Substitutions in a nanobody against a RelE/ParE family toxin

The target was a bacterial RelE/ParE family toxin from a type II toxin-antitoxin system: MTWEVQLTPYAEAELLALPADMRSRFLHVAELLAEFGPQRIGMPHVRHLEGKLWEIRMTGRDGIARAIYFARAEQRLVVLHVFAKKTQKTPRRAIETAYCRMKED

The starting binder was a nanobody (VHH) of 119 residues: QVQLVETGGGLVQPGGSLRLSCAASGFTFSDHGMGWARQVPGKGLEWVSRILLSGSITYQDSVKGRFTISRDNAKSTVYLQMNSLKPEDTAVYYCAKRGIIRGRLDYLWGQGTQVTVSS

Structure prediction before any mutation:
Amino acid sequence: MTWEVQLTPYAEAELLALPADMRSRFLHVAELLAEFGPQRIGMPHVRHLEGKLWEIRMTGRDGIARAIYFARAEQRLVVLHVFAKKTQKTPRRAIETAYCRMKED
Amino acid sequence: QVQLVETGGGLVQPGGSLRLSCAASGFTFSDHGMGWARQVPGKGLEWVSRILLSGSITYQDSVKGRFTISRDNAKSTVYLQMNSLKPEDTAVYYCAKRGIIRGRLDYLWGQGTQVTVSS
């Protein structure tokens, strides 16, 4: 059974702002999640963060990006926040953003 | 300006073969999953085959063993080799590109090419 992958409007805008190679890496993992489901996909593609939150890992030669998502009922994955990691900046801020967006979802 | 243009359709006798091609432009072809769907007369659109960026390939059960999807990233082209064609394979065949459409992982479609399998 396939899963639907969707993004909040904020997350879609954030994804579109990333370089093309990072958008392609996102699509790669999203396809795996849609076809096999989140329970069958793990490292190096995704990692559990905390609670309901997971992250898609988008790693390139000159940078990294992450997309925070959660699983909803009826086999839907909702991407809440997409961001580049350009420093040692804390994932806590990104996790807080995702929680805020999840509450509004 | 994404364009998907299917060619290679036509009239063929049962048991025959056709090779469909889909020329893609307006995006970095190698970065996207691709697929084929068909619209059978009097019925809705149905998936035929997908080739994911991961390399995974899927087929509709009714075409397994007869149809083969492949891609050539250098030519920005996806193919569907159709062997042992049957009258029920008669349809308009559409090429599809994976992408984010209105906030959802979904497909964009090409113009379509007619395949008719008839005596």

The site on the toxin combined a strand, E4 to L7, with a helical surface bearing hydrophobic residues such as F26, L27, A30, L32 and F36 and the acidic E12, E31 and E35. The nanobody's CDR3 loop ran along the strand and reached the helices, which CDR1 and CDR2 also touched. Numbering is sequential along each chain and follows no antibody scheme. All structures and effects on binding were computed with a structure prediction model, and none was measured.

The first mutant carried L105→K in CDR3. The leucine had rested against toxin V5 and A30, with a hydrogen bond between its backbone and that of V5. The substitution was predicted to impair binding severely. The model found no reliable pose, probably because a charged lysine is costly to bury on a nonpolar patch.

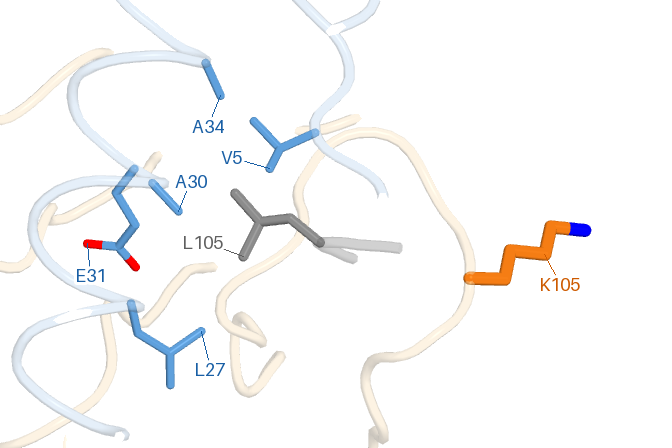
L105→K laid onto the earlier pose near toxin V5 and A30, with the old side chain gray, the new one orange and target residues blue. In every panel, a dashed line is a polar contact in that particular model; a bond that most other predictions lack is treated as absent in the text.

Again from the starting design, a mutant combined H32→I, G99→Y, R104→F and L105→A. Binder H32 and G99 had only grazed toxin L27, R104 had formed a salt bridge with toxin E4 and a hydrogen bond to Q6, and L105 had covered toxin V5 and A30. By the model, this mutant was far less likely to bind. It could not be placed with confidence. Losing two side chains that gripped the strand is a plausible cause, though no substitution was isolated.

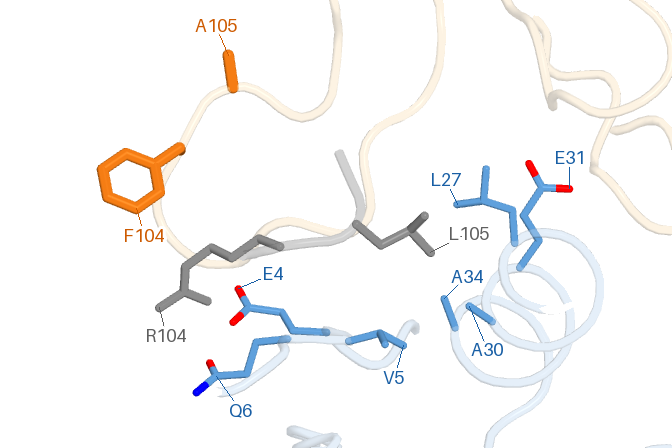
R104→F and L105→A laid onto the earlier pose, with toxin E4, V5, Q6 and A30.

Next came L53→I, R102→L, G103→K and R104→N. Binder L53 had touched toxin H28 and E31, R102 had brushed toxin E12, G103 had made backbone hydrogen bonds to toxin L7 and E12, and R104 had held toxin E4 and Q6. The set was predicted to impair binding greatly. No dependable pose emerged, perhaps because three consecutive residues beside the strand had changed at once.

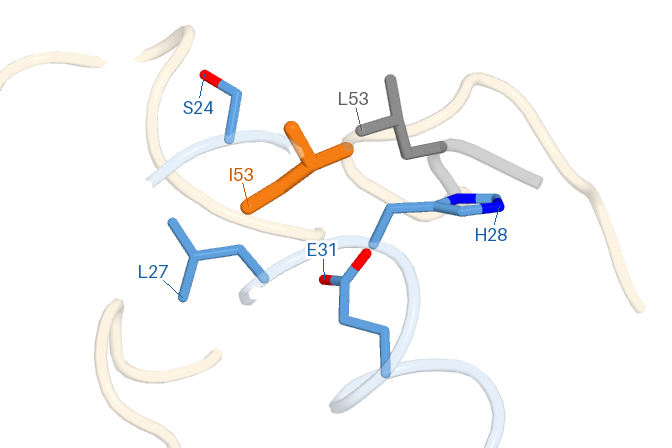
L53→I beside toxin S24, L27, H28 and E31.

G103→E was then tried alone, at the glycine whose backbone bonded to toxin L7 and E12. It left the nanobody far less likely to bind, by the model, with no trustworthy pose. There may have been little room for a side chain, and toxin E12 could also have repelled the new acid.

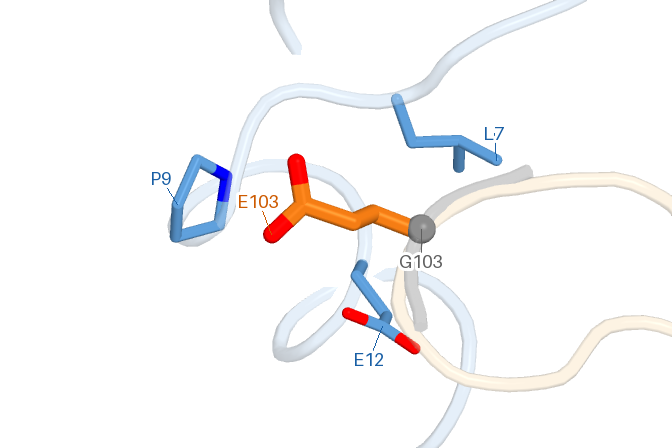
G103→E with toxin L7, P9 and E12.

Still on the starting design, R98→P replaced a CDR3 arginine that lay against toxin E31 and formed a salt bridge with it. This was predicted to improve binding, and the mutant became the best design so far. Proline kept touching E31, and binder Y107 gained a hydrogen bond to that glutamate. The compact, rigid proline may have steadied the loop or made room for the tyrosine, outweighing the lost salt bridge.

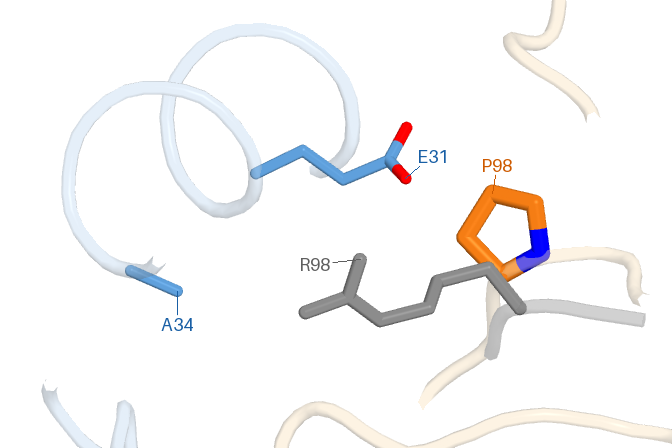
R98→P with toxin E31 and A34.

With P98 retained, a mutant added R50→G, L52→H, I100→P and Y107→R. Binder R50 had formed salt bridges with toxin E31 and E35, L52 had touched toxin E31 and F36, I100 had nestled among toxin L7, E12, F26 and L27, and Y107 had bonded to toxin E31. Together they were predicted to impair binding sharply. The model could not settle on a pose, plausibly because polar and hydrophobic anchors were removed together.

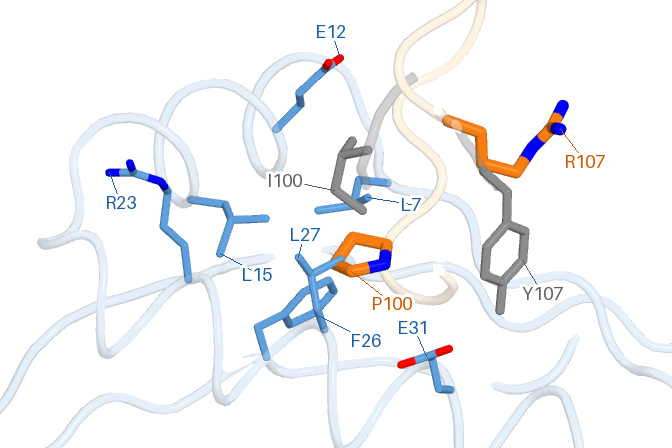
I100→P and Y107→R laid onto the earlier pose, with toxin L7, F26, L27 and E31.

In CDR1, H32→F replaced a histidine that now touched toxin S24 and hydrogen bonded to it. Predicted binding was essentially unchanged, and the substitution was not kept. Phenylalanine lay against toxin S24 and L27, so added nonpolar contact seems to have offset the lost hydrogen bond.

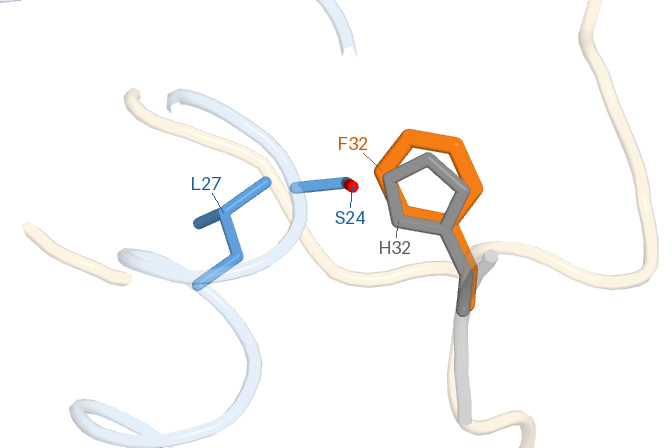
H32→F with toxin S24 and L27.

Another mutant joined S54→L, G99→V, I100→F and G103→Y. Binder S54 had skimmed toxin H28 and L32, and G99 had skimmed toxin L27. Binder I100 had occupied its largely hydrophobic patch, while G103 had paired with the backbone of toxin L7. By the model, the result was much less likely to bind than the best design so far. L54 met toxin H28, F100 reached toxin L15 and Y103 leaned on toxin P9 and E12, but binder L105 lost its packing against toxin V5. The added bulk may have disturbed the fit along the strand despite the new contacts.

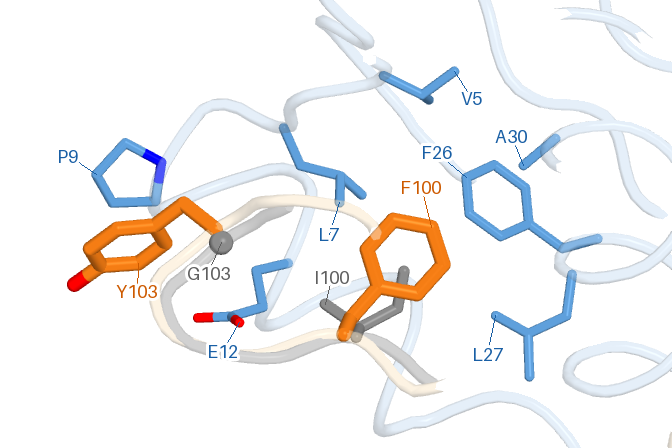
I100→F and G103→Y with toxin V5, L7, P9, E12, F26 and L27.

G103→A added just a methyl group to the glycine paired with toxin L7. It was predicted to impair binding heavily. The L7 bond survived and a backbone bond to toxin E12 formed, but the pose shifted. Some contacts appeared elsewhere, while binder D31, L52 and L105 lost packing against toxin S24, E31 and V5, respectively. As both alanine and glutamate fared badly, this position probably needed the small size or backbone freedom of glycine.

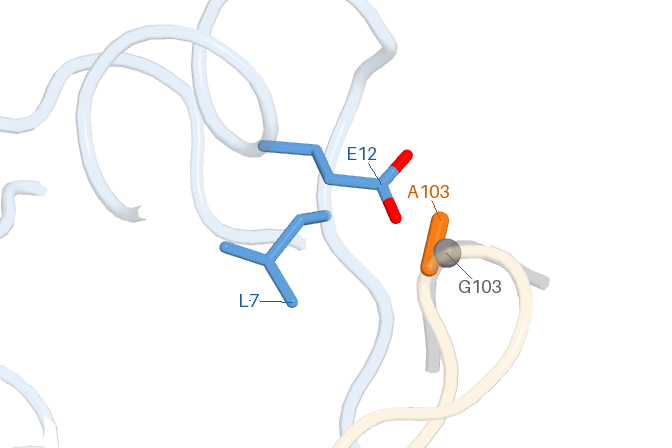
G103→A with toxin L7 and E12.

In CDR2, L52→F replaced the leucine lying against toxin E31 and F36. The mutant was more likely to bind, by the model, so F52 joined P98 in the best design so far. The ring spanned toxin E31, L32, E35 and F36, and binder Y107 now also pressed against E31. A broad aromatic side chain likely covered this helix face more fully, including the nonpolar stems of its glutamates.

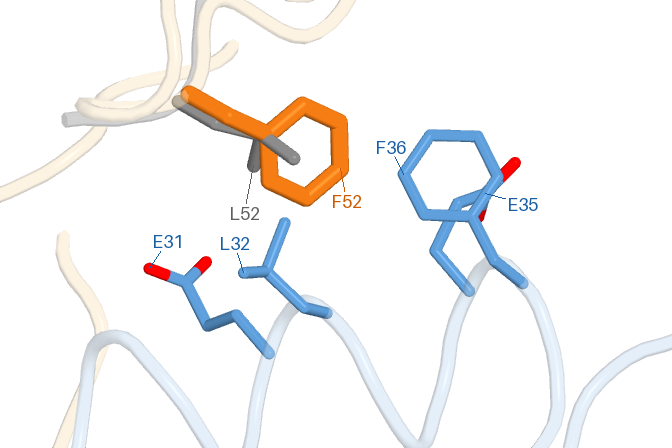
L52→F with toxin E31, L32, E35 and F36.

H32→F was retried on this new background, where the histidine still touched and bonded to toxin S24. The model rated the mutant about as likely to bind as its parent, and histidine stayed. The ring again met toxin S24 and L27, suggesting the same even trade.

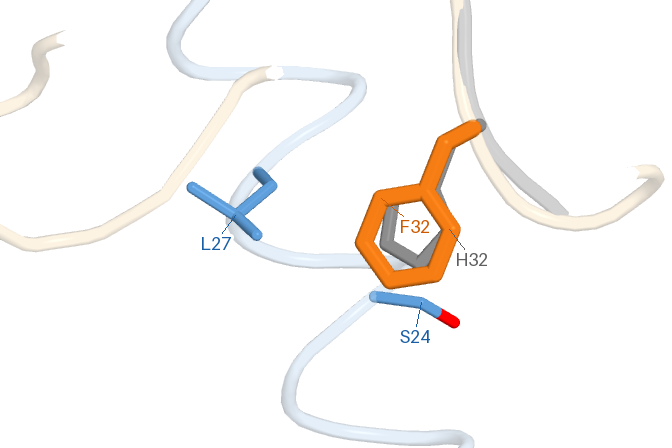
H32→F in the F52 background, with toxin S24 and L27.

P98→E exchanged the proline resting on toxin E31 for a glutamate. The substitution was predicted to impair binding strongly. E98 sat close to the like charge of toxin E31, binder R50 lost its salt bridge to that residue, and binder H32 lost its hold on toxin S24. Repulsion probably compounded the loss of proline.

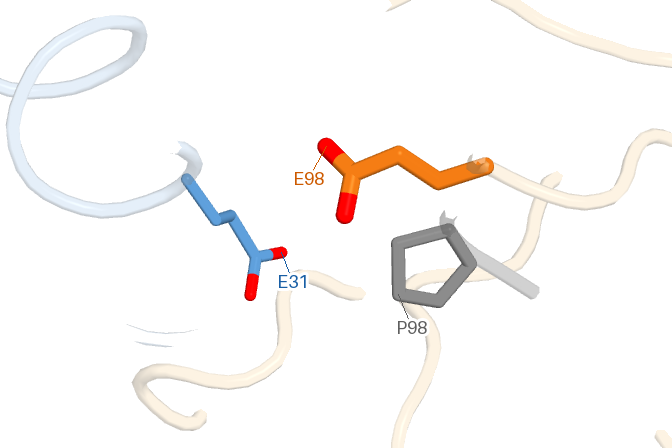
P98→E beside toxin E31.

F52→Q put a polar amide in place of the ring covering toxin E31, L32, E35 and F36. Binding became far less likely, by the model. Glutamine touched toxin H28 instead, and binder H32 and I100 lost packing against toxin S24 and F26, respectively. The hydrophobic residue had apparently helped to position the whole nanobody.

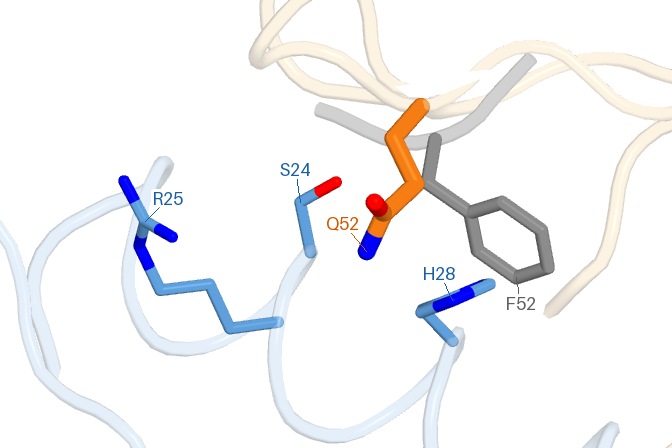
F52→Q with the earlier binder laid onto the new pose, near toxin S24, R25 and H28.

I100→S shortened the side chain lodged among toxin L7, E12, F26 and L27. This mutant was much less likely to bind, by the model, and its placement was uncertain. A small polar serine presumably could not fill the hydrophobic space between strand and helix.

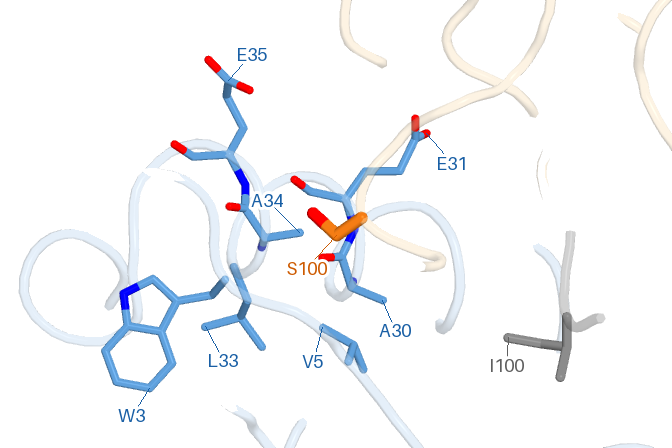
I100→S laid onto the earlier pose, with toxin W3, V5, A30, E31 and A34.

F52→M offered a flexible hydrophobic chain where the ring had met toxin E31, L32, E35 and F36. It was predicted to impair binding, though less drastically than glutamine. Methionine kept only the E35 contact, and binder Y107 no longer packed against toxin E31. The ring's breadth therefore seemed to matter along with its hydrophobicity.

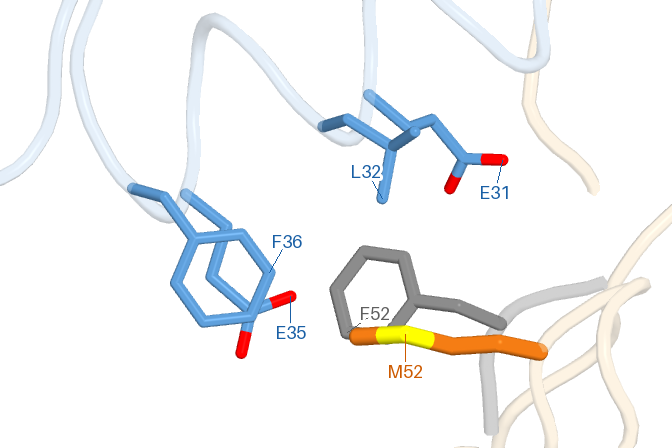
F52→M with toxin E31, L32, E35 and F36.

The design with F52 and P98 then received H32→F, S54→G, I57→L and G99→V. Binder H32 had bonded to toxin S24, S54 had lightly touched toxin H28 and L32, I57 had made no lasting contact, and G99 had grazed toxin L27. The combination was predicted to improve binding, and all four entered the best design so far. F32 lay against toxin S24 and L27, G54 and L57 had no stable contact, V99 only grazed toxin L27, and binder I100 lost its packing against toxin E12. These contacts did not explain the gain. H32→F alone had been neutral, so the others probably contributed, perhaps through loop shape, but none could be singled out.

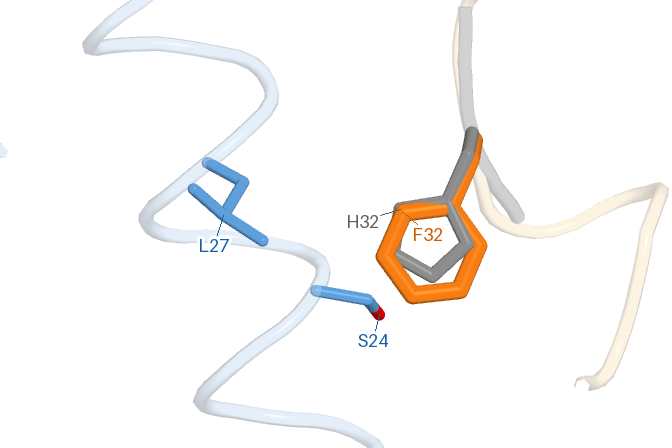
H32→F, one of the combined substitutions, with toxin S24 and L27.

On that design, P98→R restored the original arginine in place of the proline touching toxin E31. The reversal was predicted to impair binding severely. No reliable pose remained, although arginine had been accommodated in the starting design. With both charged replacements faring worse, proline's value likely lay in its shape and rigidity.

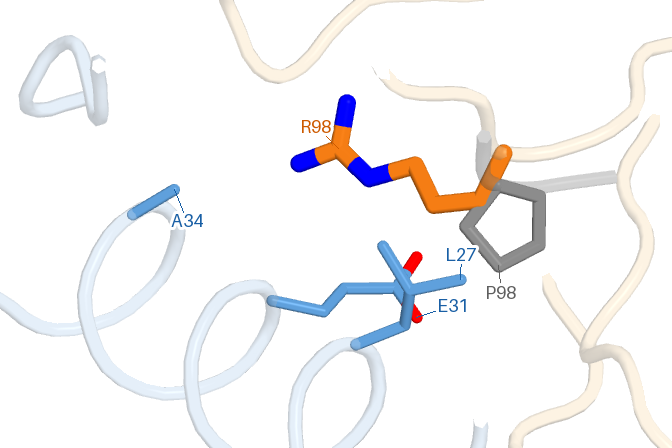
P98→R with toxin L27, E31 and A34.

The best design overall carried H32→F, L52→F, S54→G, I57→L, R98→P and G99→V. By the model, it had a confident interface and was far more likely to bind than the start. Its sequence was: QVQLVETGGGLVQPGGSLRLSCAASGFTFSDFGMGWARQVPGKGLEWVSRIFLGGSLTYQDSVKGRFTISRDNAKSTVYLQMNSLKPEDTAVYYCAKPVIIRGRLDYLWGQGTQVTVSS

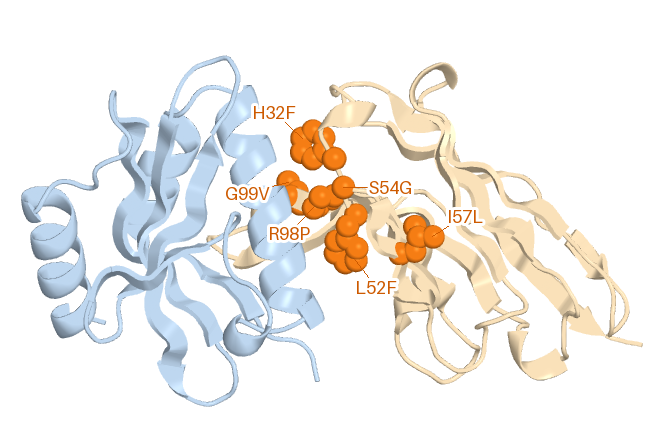
The final complex, with the toxin pale blue, the nanobody pale orange and side chains that differ from the start as orange spheres.

For this toxin, the predictions favored a CDR3 that paired its backbone with the target strand at V5 and L7. That meant glycine at binder position 103 and hydrophobic side chains on either side, with I100 against toxin L7, F26 and L27 and L105 against toxin V5 and A30. Binder R104 complemented toxin E4 and Q6, though it was never changed alone.

On the helical surface, the predictions favored a broad aromatic residue at binder position 52 and proline at 98. Binder R50 paired with toxin E31 and E35, and Y107 bonded to toxin E31, although neither was tested separately. Binder position 32 accepted histidine or phenylalanine about equally. The substitutions to avoid, by the model, were any tested side chain at 103, a polar or charged residue in place of the hydrophobic ones at 52, 100 and 105, and a charged residue at 98, even one that could form a salt bridge.